The target was a BLUF domain-containing protein from Croceicoccus, and the binder was a nanobody. The site lay across helices and neighbouring loops of the target, with a pocket reaching in towards its strands.

Target sequence: MSKFDRRDRVRQLLYTSKAVAGIVERDVRMIVGASQYRNSLDRITGILLFDGLRFMQFIEGSDVAVSSLMDRLYADVRHREVIVMHDAAAERRSFPIWSMRWVHLDNAHDARRHTITRMVPGTIDPGVRDQFYGFVAPG

Starting nanobody sequence: QVQLQESGGGLVQAGGSLRLSCAASGSSVSDYTMGWYRQAPGKQRELVAVIFTEGTNYADSVKGRFTISRDNAKNTVYLQMDSLRPEDTAVYYCNARTLDLGGDHYWGQGTQVTVSS

Backbone model:
């Protein structure tokens, strides 16, 4: 029997959603702190963007961990209109040391593109990278 | 682990008011996103109101009539229900959700609200 690749695959999922009325930055910071802890226990890594109105999150981990988190996210009343934009297996994590990298997009449009370039690794799936740039593009 | 006990339900005539209370124990309400849900017979449980750090959100069907509030010192969440209608008849549940994304839900046993014509 030939030798199999020993690297474990991960599931990578990208979604966008809209924050419900009444959510402000302080609420999101509290959510981030709690999520960083839980994600580390579940070996979930990724990045969360918030622009004051919308979320974009890239999540990576085991199939079971990602599925469990997404079931809870669909039922989470703090946001609505969850749209999955990418869901695929990958050979390596894009955010291996971040249980959830936090990015608040509270700056001018041009600065937001530089923020994406700095915060999102260049080795990420190109379609996912295009979605991050699309998220910060002017309307 | 938080335990939740609702009270204040009952029978009320249309146009009347009720105030529901949700007393929490075992943990502070400030460690959760607190909310009220309701379930009418044969229907799915639906969100009525949720309270965040600085703001609130309501189902469209109750906006302007219901008010959610929180008293951290009493470890209690309230739902003031004014201008009640027969379609508000349901079992009302207090909910605590952990703050992490997705979160886990903890529920009270519910309190019945019946609005008669």
């Amino acid at each position: 029997m030939s030798k199999f690749d020993r690297r474990d695959r991960v599931r990578q999922l990208l979604y966008t959603s809209k924050a419900v009325a009444g959510i402000v930055e302080r609420d999101v910071r509290m959510i981030v702190g709690a999520s960083q802890y839980r994600n580390s226990l579940d070996r979930i890594t990724g990045i969360l963007l918030f622009d004051g109105l919308r979320f974009m999150q890239f999540i990576e981990g085991s199939d079971v961990a990602v599925s469990s988190l997404m079931d809870r996210l669909y039922a989470d009343v703090r946001h609505r209109e969850v749209i999955v934009m990418h869901d695929a297996a990958a050979e390596r994590r894009s955010f291996p040391i971040w249980s959830m990298r936090w990015v608040h997009l509270d700056n001018a449009h041009d600065a937001r593109r530089h923020t994406i370039t700095r915060m999102v690794p260049g080795t990420i799936d190109p379609g996912v990278r295009d979605q991050f740039y699309g998220f910060v593009a002017p309307g | 682990q938080v335990q939740l006990q609702e009270s204040g339900g009952g029978l009320v005539q249309a146009g009347g008011s009720l105030r529901l209370s949700c007393a929490a124990s075992g943990s502070s309400v400030s460690d959760y996103t607190m909310g009220w849900y309701r379930q009418a017979p044969g229907k799915q449980r639906e969100l009525v109101a949720v309270i965040f750090t600085e703001g609130t959100n309501y189902a469209d069907s109750v906006k302007g009539r219901f008010t959610i509030s929180r008293d951290n010192a009493k470890n209690t969440v309230y739902l003031q229900m004014d201008s009640l209608r027969p379609e508000d008849t349901a079992v009302y549940y207090c909910n605590a959700r952990t703050l992490d994304l997705g979160g886990d839900h903890y529920w009270g046993q519910g309190t019945q609200v019946t609005v008669s014509s």

All structures and binding outcomes described here were predicted by computer, and none came from an assay. Residues are numbered sequentially along each chain, not by an antibody scheme.

At the start, the binder's CDR2 laid Phe52 against target Val20, Gly22, Ile23 and Arg78. In CDR3, Leu101 occupied the pocket, while Asp100 and Asp104 formed salt bridges with target Arg38. Each trial was made from, and compared with, the best design so far, called the baseline.

The first trial, L101Q, yielded a tighter predicted binder. Leucine had rested against target Ile31, Leu48, Leu73 and Met100. Glutamine kept the last two contacts and a backbone hydrogen bond to target Ser35, and added hydrogen bonds to target Tyr15 and Gln57. Its amide apparently satisfied polar groups within an otherwise greasy pocket. L101Q entered the baseline.

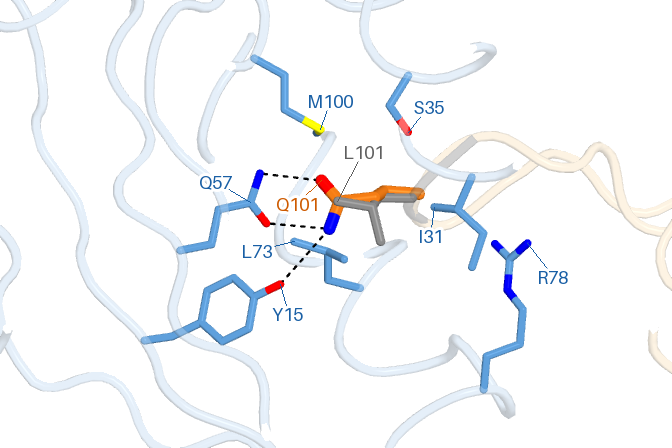
L101Q, with the old side chain in gray, the new one in orange, and target residues including Tyr15, Gln57 and Leu73 in blue. Only one of the repeated predictions is pictured each time, with dashes for its possible hydrogen bonds; the discussion ignores those that don't recur across predictions.

The predicted effect of T56P, in CDR2, was much weaker binding. Threonine had only grazed target Ala21 and Gly22, and proline made no lasting contact. So small a loss hardly explained the result, but proline restricts the backbone and may have distorted the loop. Thr56 stayed.

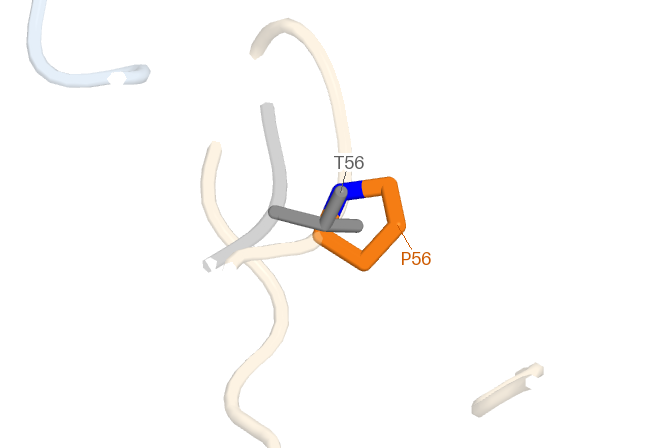
T56P, with no target residue near enough to be drawn.

With T33V/T53S, the binder's modelled hold on the target tightened. In CDR1, Val33 settled against target Arg78, which threonine had scarcely reached. In CDR2, Ser53 preserved the hydrogen bonds to target Asp27 and the contact with Arg26, but lost Met30. Binder Gln101 also gained contact with target Ile31. Neither substitution was tested alone, so neither could take the credit, and both were carried forward.

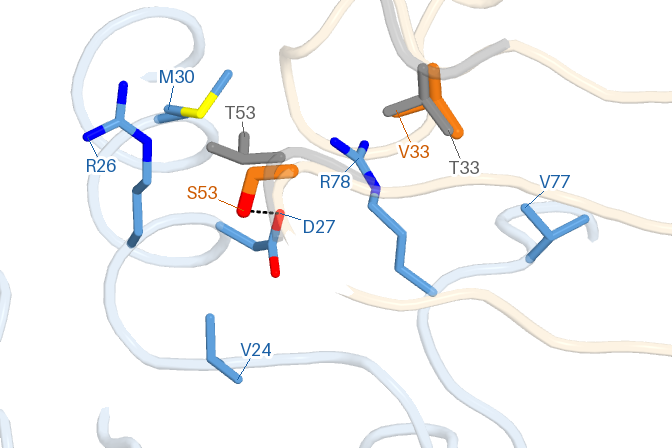
T33V/T53S, with target residues including Arg26, Asp27, Met30 and Arg78.

For predicted binding, G55N was very harmful. Glycine had lightly brushed target Gly22, whereas asparagine pressed against it and hydrogen-bonded to target Asp27. However, binder Phe52 lost target Gly22, and binder Ser53 lost both target Arg26 and its backbone hydrogen bond to Asp27. The new side chain seemed to make its contacts at its neighbours' expense, and it was dropped.

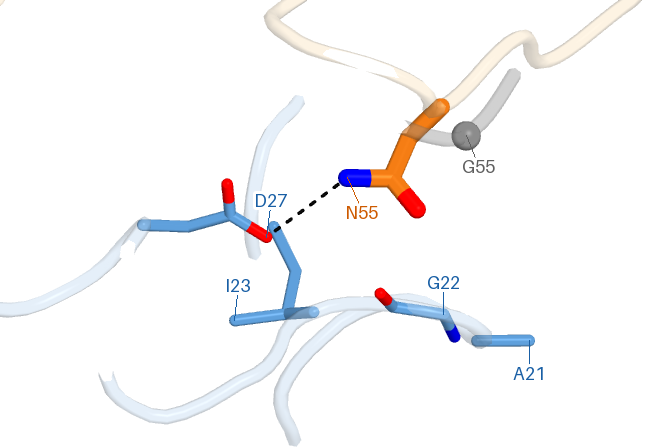
G55N beside target Ala21, Gly22, Ile23 and Asp27.

In silico, the F52I variant's affinity fell far below the baseline's. Isoleucine retained target Val20, Ile23 and Arg78, and exchanged Gly22 for Val77. Nearby, binder Ser53 again lost its contact with target Arg26 and its backbone bond to Asp27, while binder Asn57 lost target Val20. The flat aromatic ring probably seated CDR2 in a way that a branched side chain could not. Phe52 was kept.

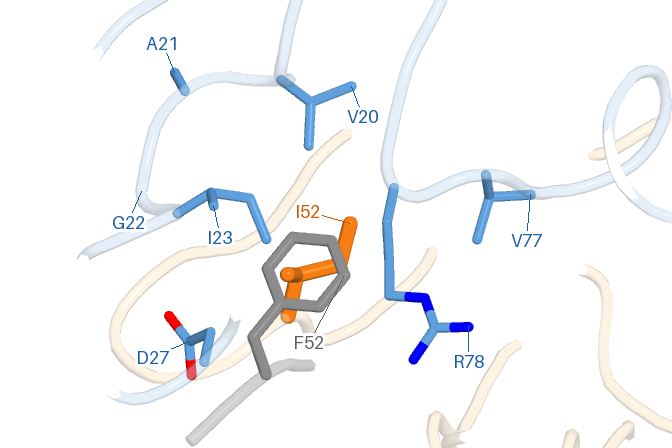
F52I among target residues including Val20, Gly22, Ile23, Val77 and Arg78.

L99V, in CDR3, yielded a binder predicted to be about equivalent to the baseline. Like leucine, valine lay against target Met30 and made a backbone hydrogen bond to target Arg78, although binder Asp100 stopped packing against target Arg38. The shorter hydrophobic side chain appeared adequate but offered no advantage, so Leu99 remained.

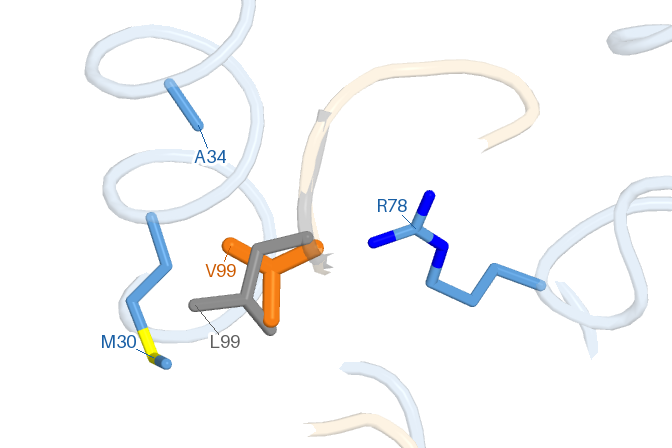
L99V with target Met30, Ala34 and Arg78.

The expected effect of S53R was far weaker binding. Arginine reached target Met30, but gave up serine's hydrogen bonds to target Asp27 and put a positive charge beside target Arg26. Binder Asn57 also lost its bond to the backbone of target Ala21, and binder Gln101 lost target Ile31. Repulsion and broken hydrogen bonds plausibly outweighed the new packing. Ser53 stayed.

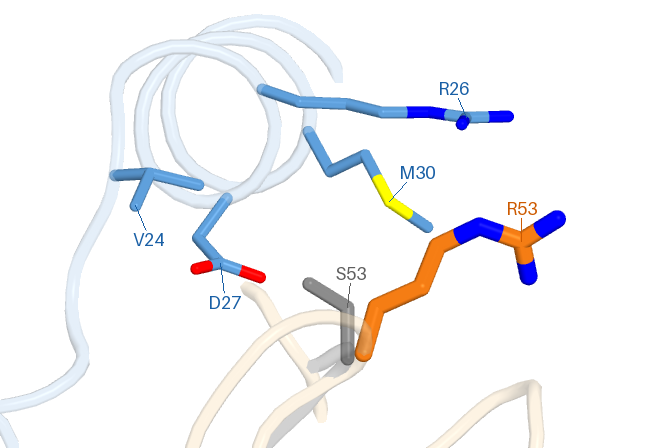
S53R near target Val24, Arg26, Asp27 and Met30.

With D104S, the computed hold on the target was essentially unchanged. The salt bridge to target Arg38 gave way to a glancing contact, while binder Glu54 gained a salt bridge to target Arg26. One pairing may have offset the other, or binder Asp100 may have been partner enough for Arg38. The baseline kept Asp104.

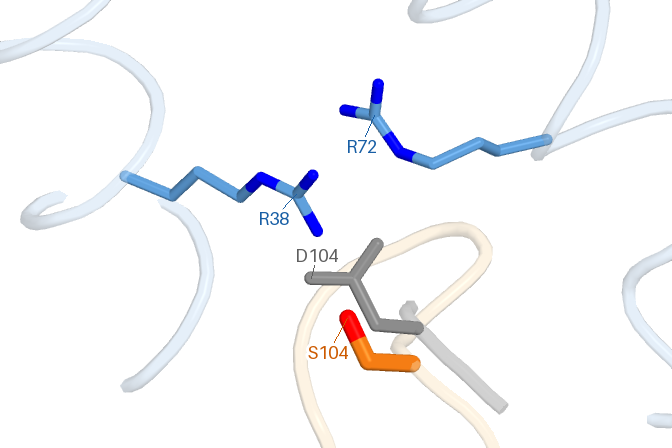
D104S with target Arg38 and Arg72.

F52A was severely harmful to modelled binding. The ring had spanned target Val20, Gly22, Ile23 and Arg78, and without it the nanobody could not be placed reliably on the target. A methyl group presumably left too much of that surface uncovered. The substitution was discarded.

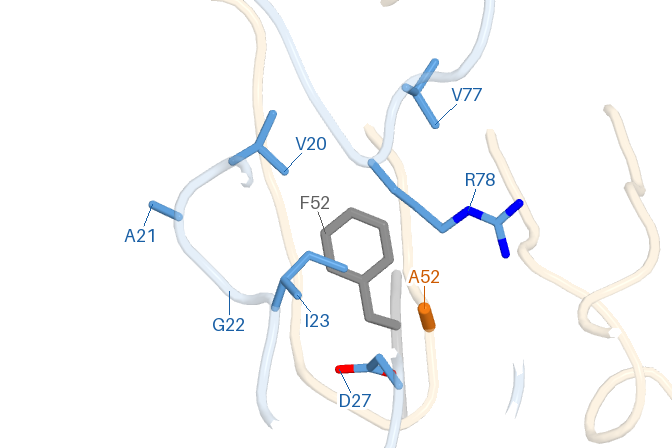
F52A laid onto the baseline's pose, with target residues including Val20, Gly22, Ile23 and Arg78.

The G103K variant's computed affinity declined sharply relative to the baseline. This CDR3 glycine had sat at the fringe of target Arg38 and Arg72, so lysine would have brought another positive charge towards them. Repulsion or loop strain remained conjecture, because no dependable pose emerged. Gly103 was retained.

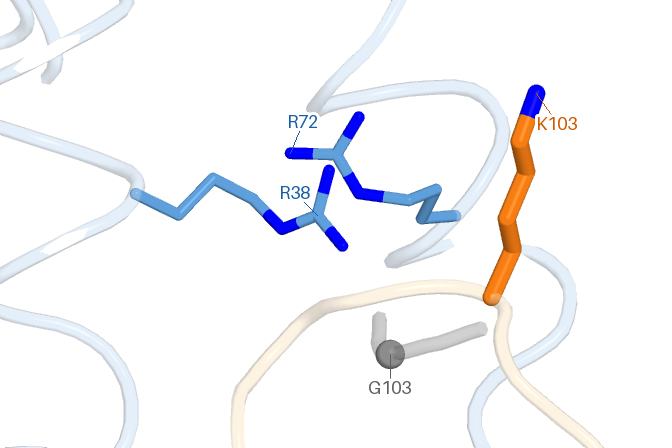
G103K with target Arg38 and Arg72.

F52S/N57F yielded a much looser predicted binder, whose position on the target was uncertain. The pair removed both the ring at position 52 and the amide that had hydrogen-bonded to the backbone of target Ala21. The earlier trials made the lost ring a likely cause, but the two effects could not be separated. Neither substitution was kept.

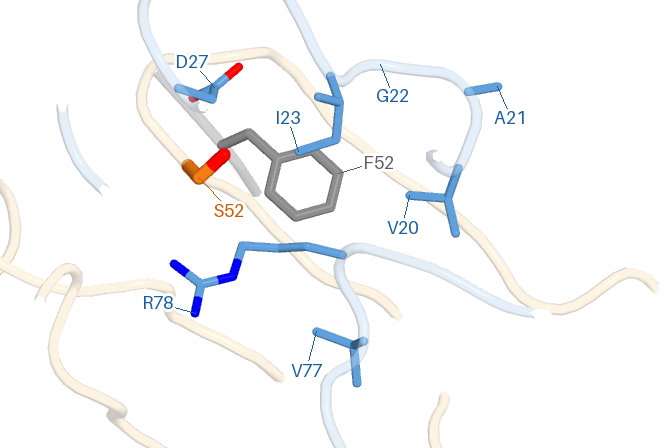
F52S from the double variant, laid onto the baseline's pose near target Val20, Ala21, Ile23 and Arg78.

The predicted effect of G102E was that binding became much weaker. Glycine had made a backbone hydrogen bond to target Asp76, and the variant gave no trustworthy pose for comparison. In the baseline's arrangement, glutamate would have lain near target Asp42 and Asp76, which may have repelled it despite the nearby arginines. The baseline stood.

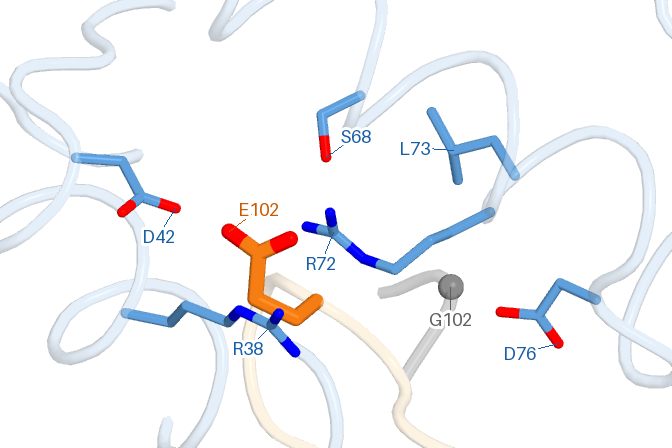
G102E laid onto the baseline's pose, with target residues including Arg38, Asp42, Arg72 and Asp76.

With T98D, the predicted hold loosened greatly. Threonine had only skimmed target Arg38 and Arg78. An acid might seem suited to such neighbours, yet the variant could not be positioned with confidence, and the contacts did not explain why. Thr98 remained.

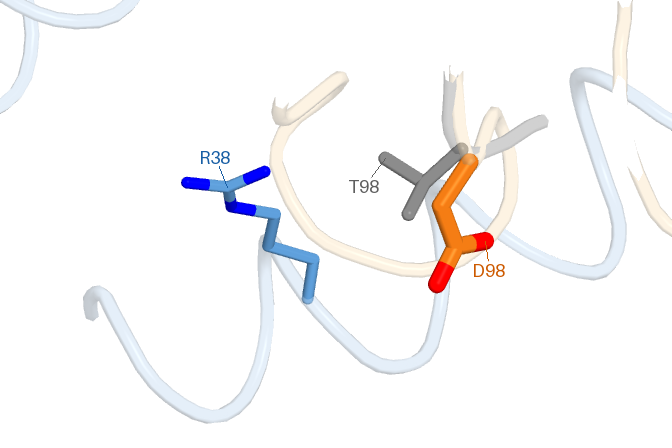
T98D laid onto the baseline's pose, beside target Arg38.

For computed binding, N57D was strongly detrimental. Aspartate still touched target Val20 and formed a salt bridge with target Arg80, but lost the hydrogen bond to the backbone of target Ala21. Unlike asparagine, a charged aspartate side chain cannot donate such a bond. Binder Ser53, Asp100 and Gln101 also lost packing against target Arg26, Arg38 and Met100, respectively. The salt bridge apparently did not repay these losses, and Asn57 stayed.

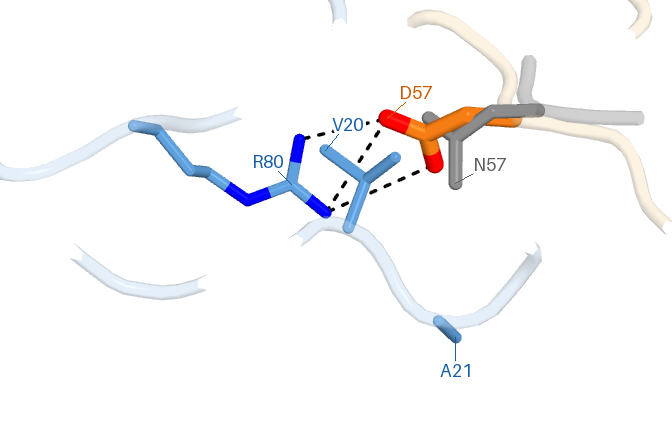
N57D with target Val20, Ala21 and Arg80.

In silico, the affinity of the reversion Q101L dropped far below the baseline's. Leucine kept target Ile31, Leu73 and the backbone bond to Ser35, but lost Met100 and the hydrogen bonds to Tyr15 and Gln57. Contacts shifted elsewhere too, with binder Arg97 approaching the like-charged target Arg78. As in the first trial, the pocket seemed to prefer a polar tip, and Gln101 was retained.

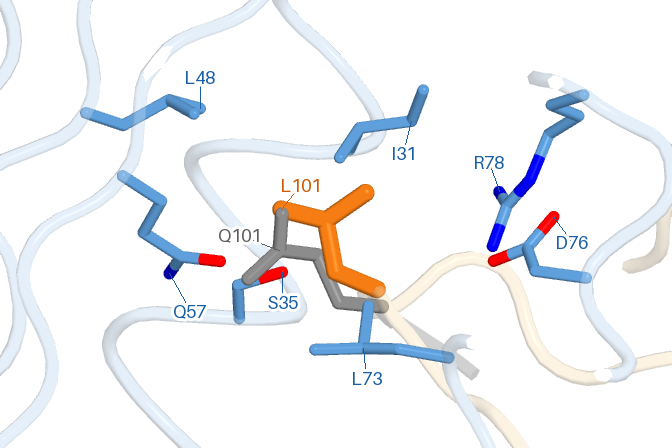
Q101L among target residues including Ile31, Ser35, Gln57 and Leu73.

F52P/G103R produced a far looser binder in the prediction, with no reliable pose. Proline removed the aromatic packing around target Val20 and Ile23, while arginine would have added positive charge near target Arg38 and Arg72. Each resembled an earlier unfavorable substitution, so either or both could have been responsible. The pair was set aside.

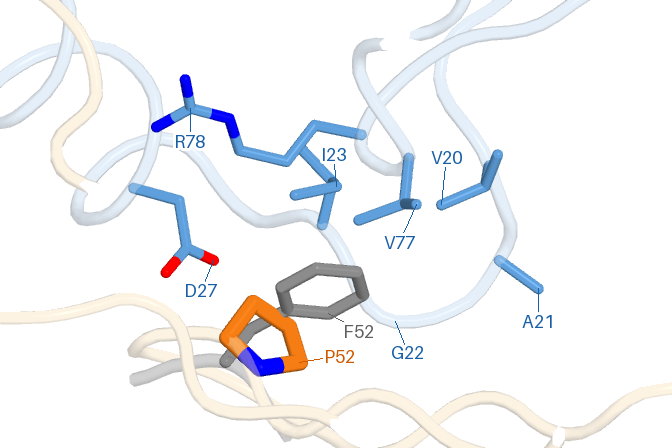
F52P from the double variant, laid onto the baseline's pose near target Val20, Gly22, Ile23 and Arg78.

The expected effect of G102M was much stronger binding. Where glycine had offered only a backbone bond to target Asp76, methionine nestled against target Arg38, Ser68, Leu69 and Arg72. The backbones of binder Met102 and Gly103 both hydrogen-bonded to target Arg72. Binder Arg97 gained a salt bridge with target Asp76, though it neared target Arg78 and lost its bond to the backbone of target Ala75. Binder Gln101 lost its bond to target Tyr15.

A flexible, uncharged side chain probably filled space that glycine had left vacant. The contrast with glutamate suggested that charge, more than size, had been the obstacle there. G102M joined the baseline.

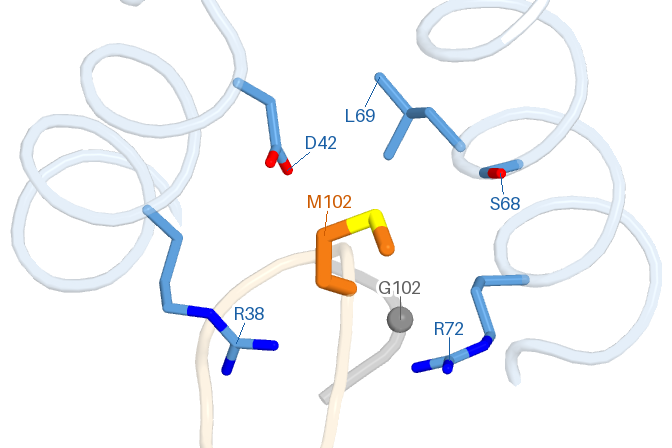
G102M, with the old binder laid onto the new pose, beside target Arg38, Asp42, Ser68, Leu69 and Arg72.

With Q101W, the modelled hold on the target loosened. Tryptophan preserved the hydrogen bonds to target Ser35 and Gln57 and the packing against Ile31 and Leu73. It lost target Met100 but reached Phe55, Asp76, Arg78 and His79. These broader contacts did not explain the decline, although the bulky ring may have crowded the pocket. Gln101 stayed.

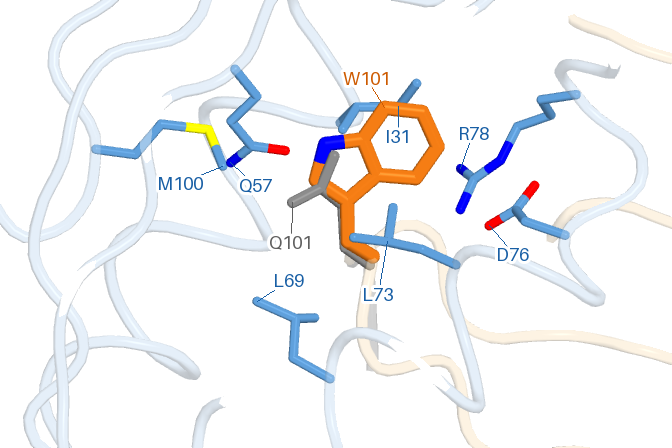
Q101W among target residues including Ile31, Gln57, Leu73, Asp76, Arg78 and Met100.

The best design overall carried T33V/T53S/L101Q/G102M. It was predicted to bind far better than the starting nanobody, and its interface was modelled with confidence.

Final nanobody sequence: QVQLQESGGGLVQAGGSLRLSCAASGSSVSDYVMGWYRQAPGKQRELVAVIFSEGTNYADSVKGRFTISRDNAKNTVYLQMDSLRPEDTAVYYCNARTLDQMGDHYWGQGTQVTVSS

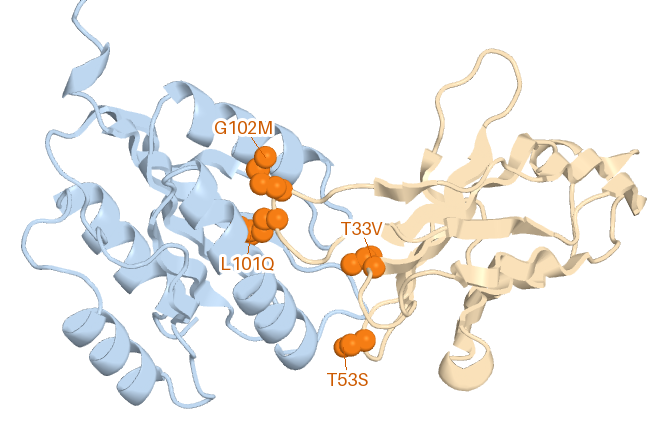
The whole final complex, with the target in pale blue, the binder in pale orange, and the side chains changed by T33V/T53S/L101Q/G102M as orange spheres.

Against this target, the predictions favored a binder anchored through both CDR2 and CDR3. In CDR3, they preferred glutamine to leucine or tryptophan at position 101, suggesting a slender side chain able to hydrogen-bond to target Gln57. At 102 they favored methionine, lying against target Leu69 and Arg72. Binder Asp100, never varied, paired with target Arg38, while position 99 tolerated valine and 104 tolerated serine.

In CDR2, they favored phenylalanine at 52 against the target's loops, a small hydroxyl side chain at 53 for target Asp27, and asparagine at 57 for the backbone of target Ala21. Binder Ser53 was favored together with Val33, which rested on target Arg78. The predictions disfavored positive charge at binder positions 53 and 103, acids at 57, 98 and 102, asparagine at 55 and proline at 56. Even positions that scarcely touched the target could be costly to change, and a new contact had to be weighed against those it displaced.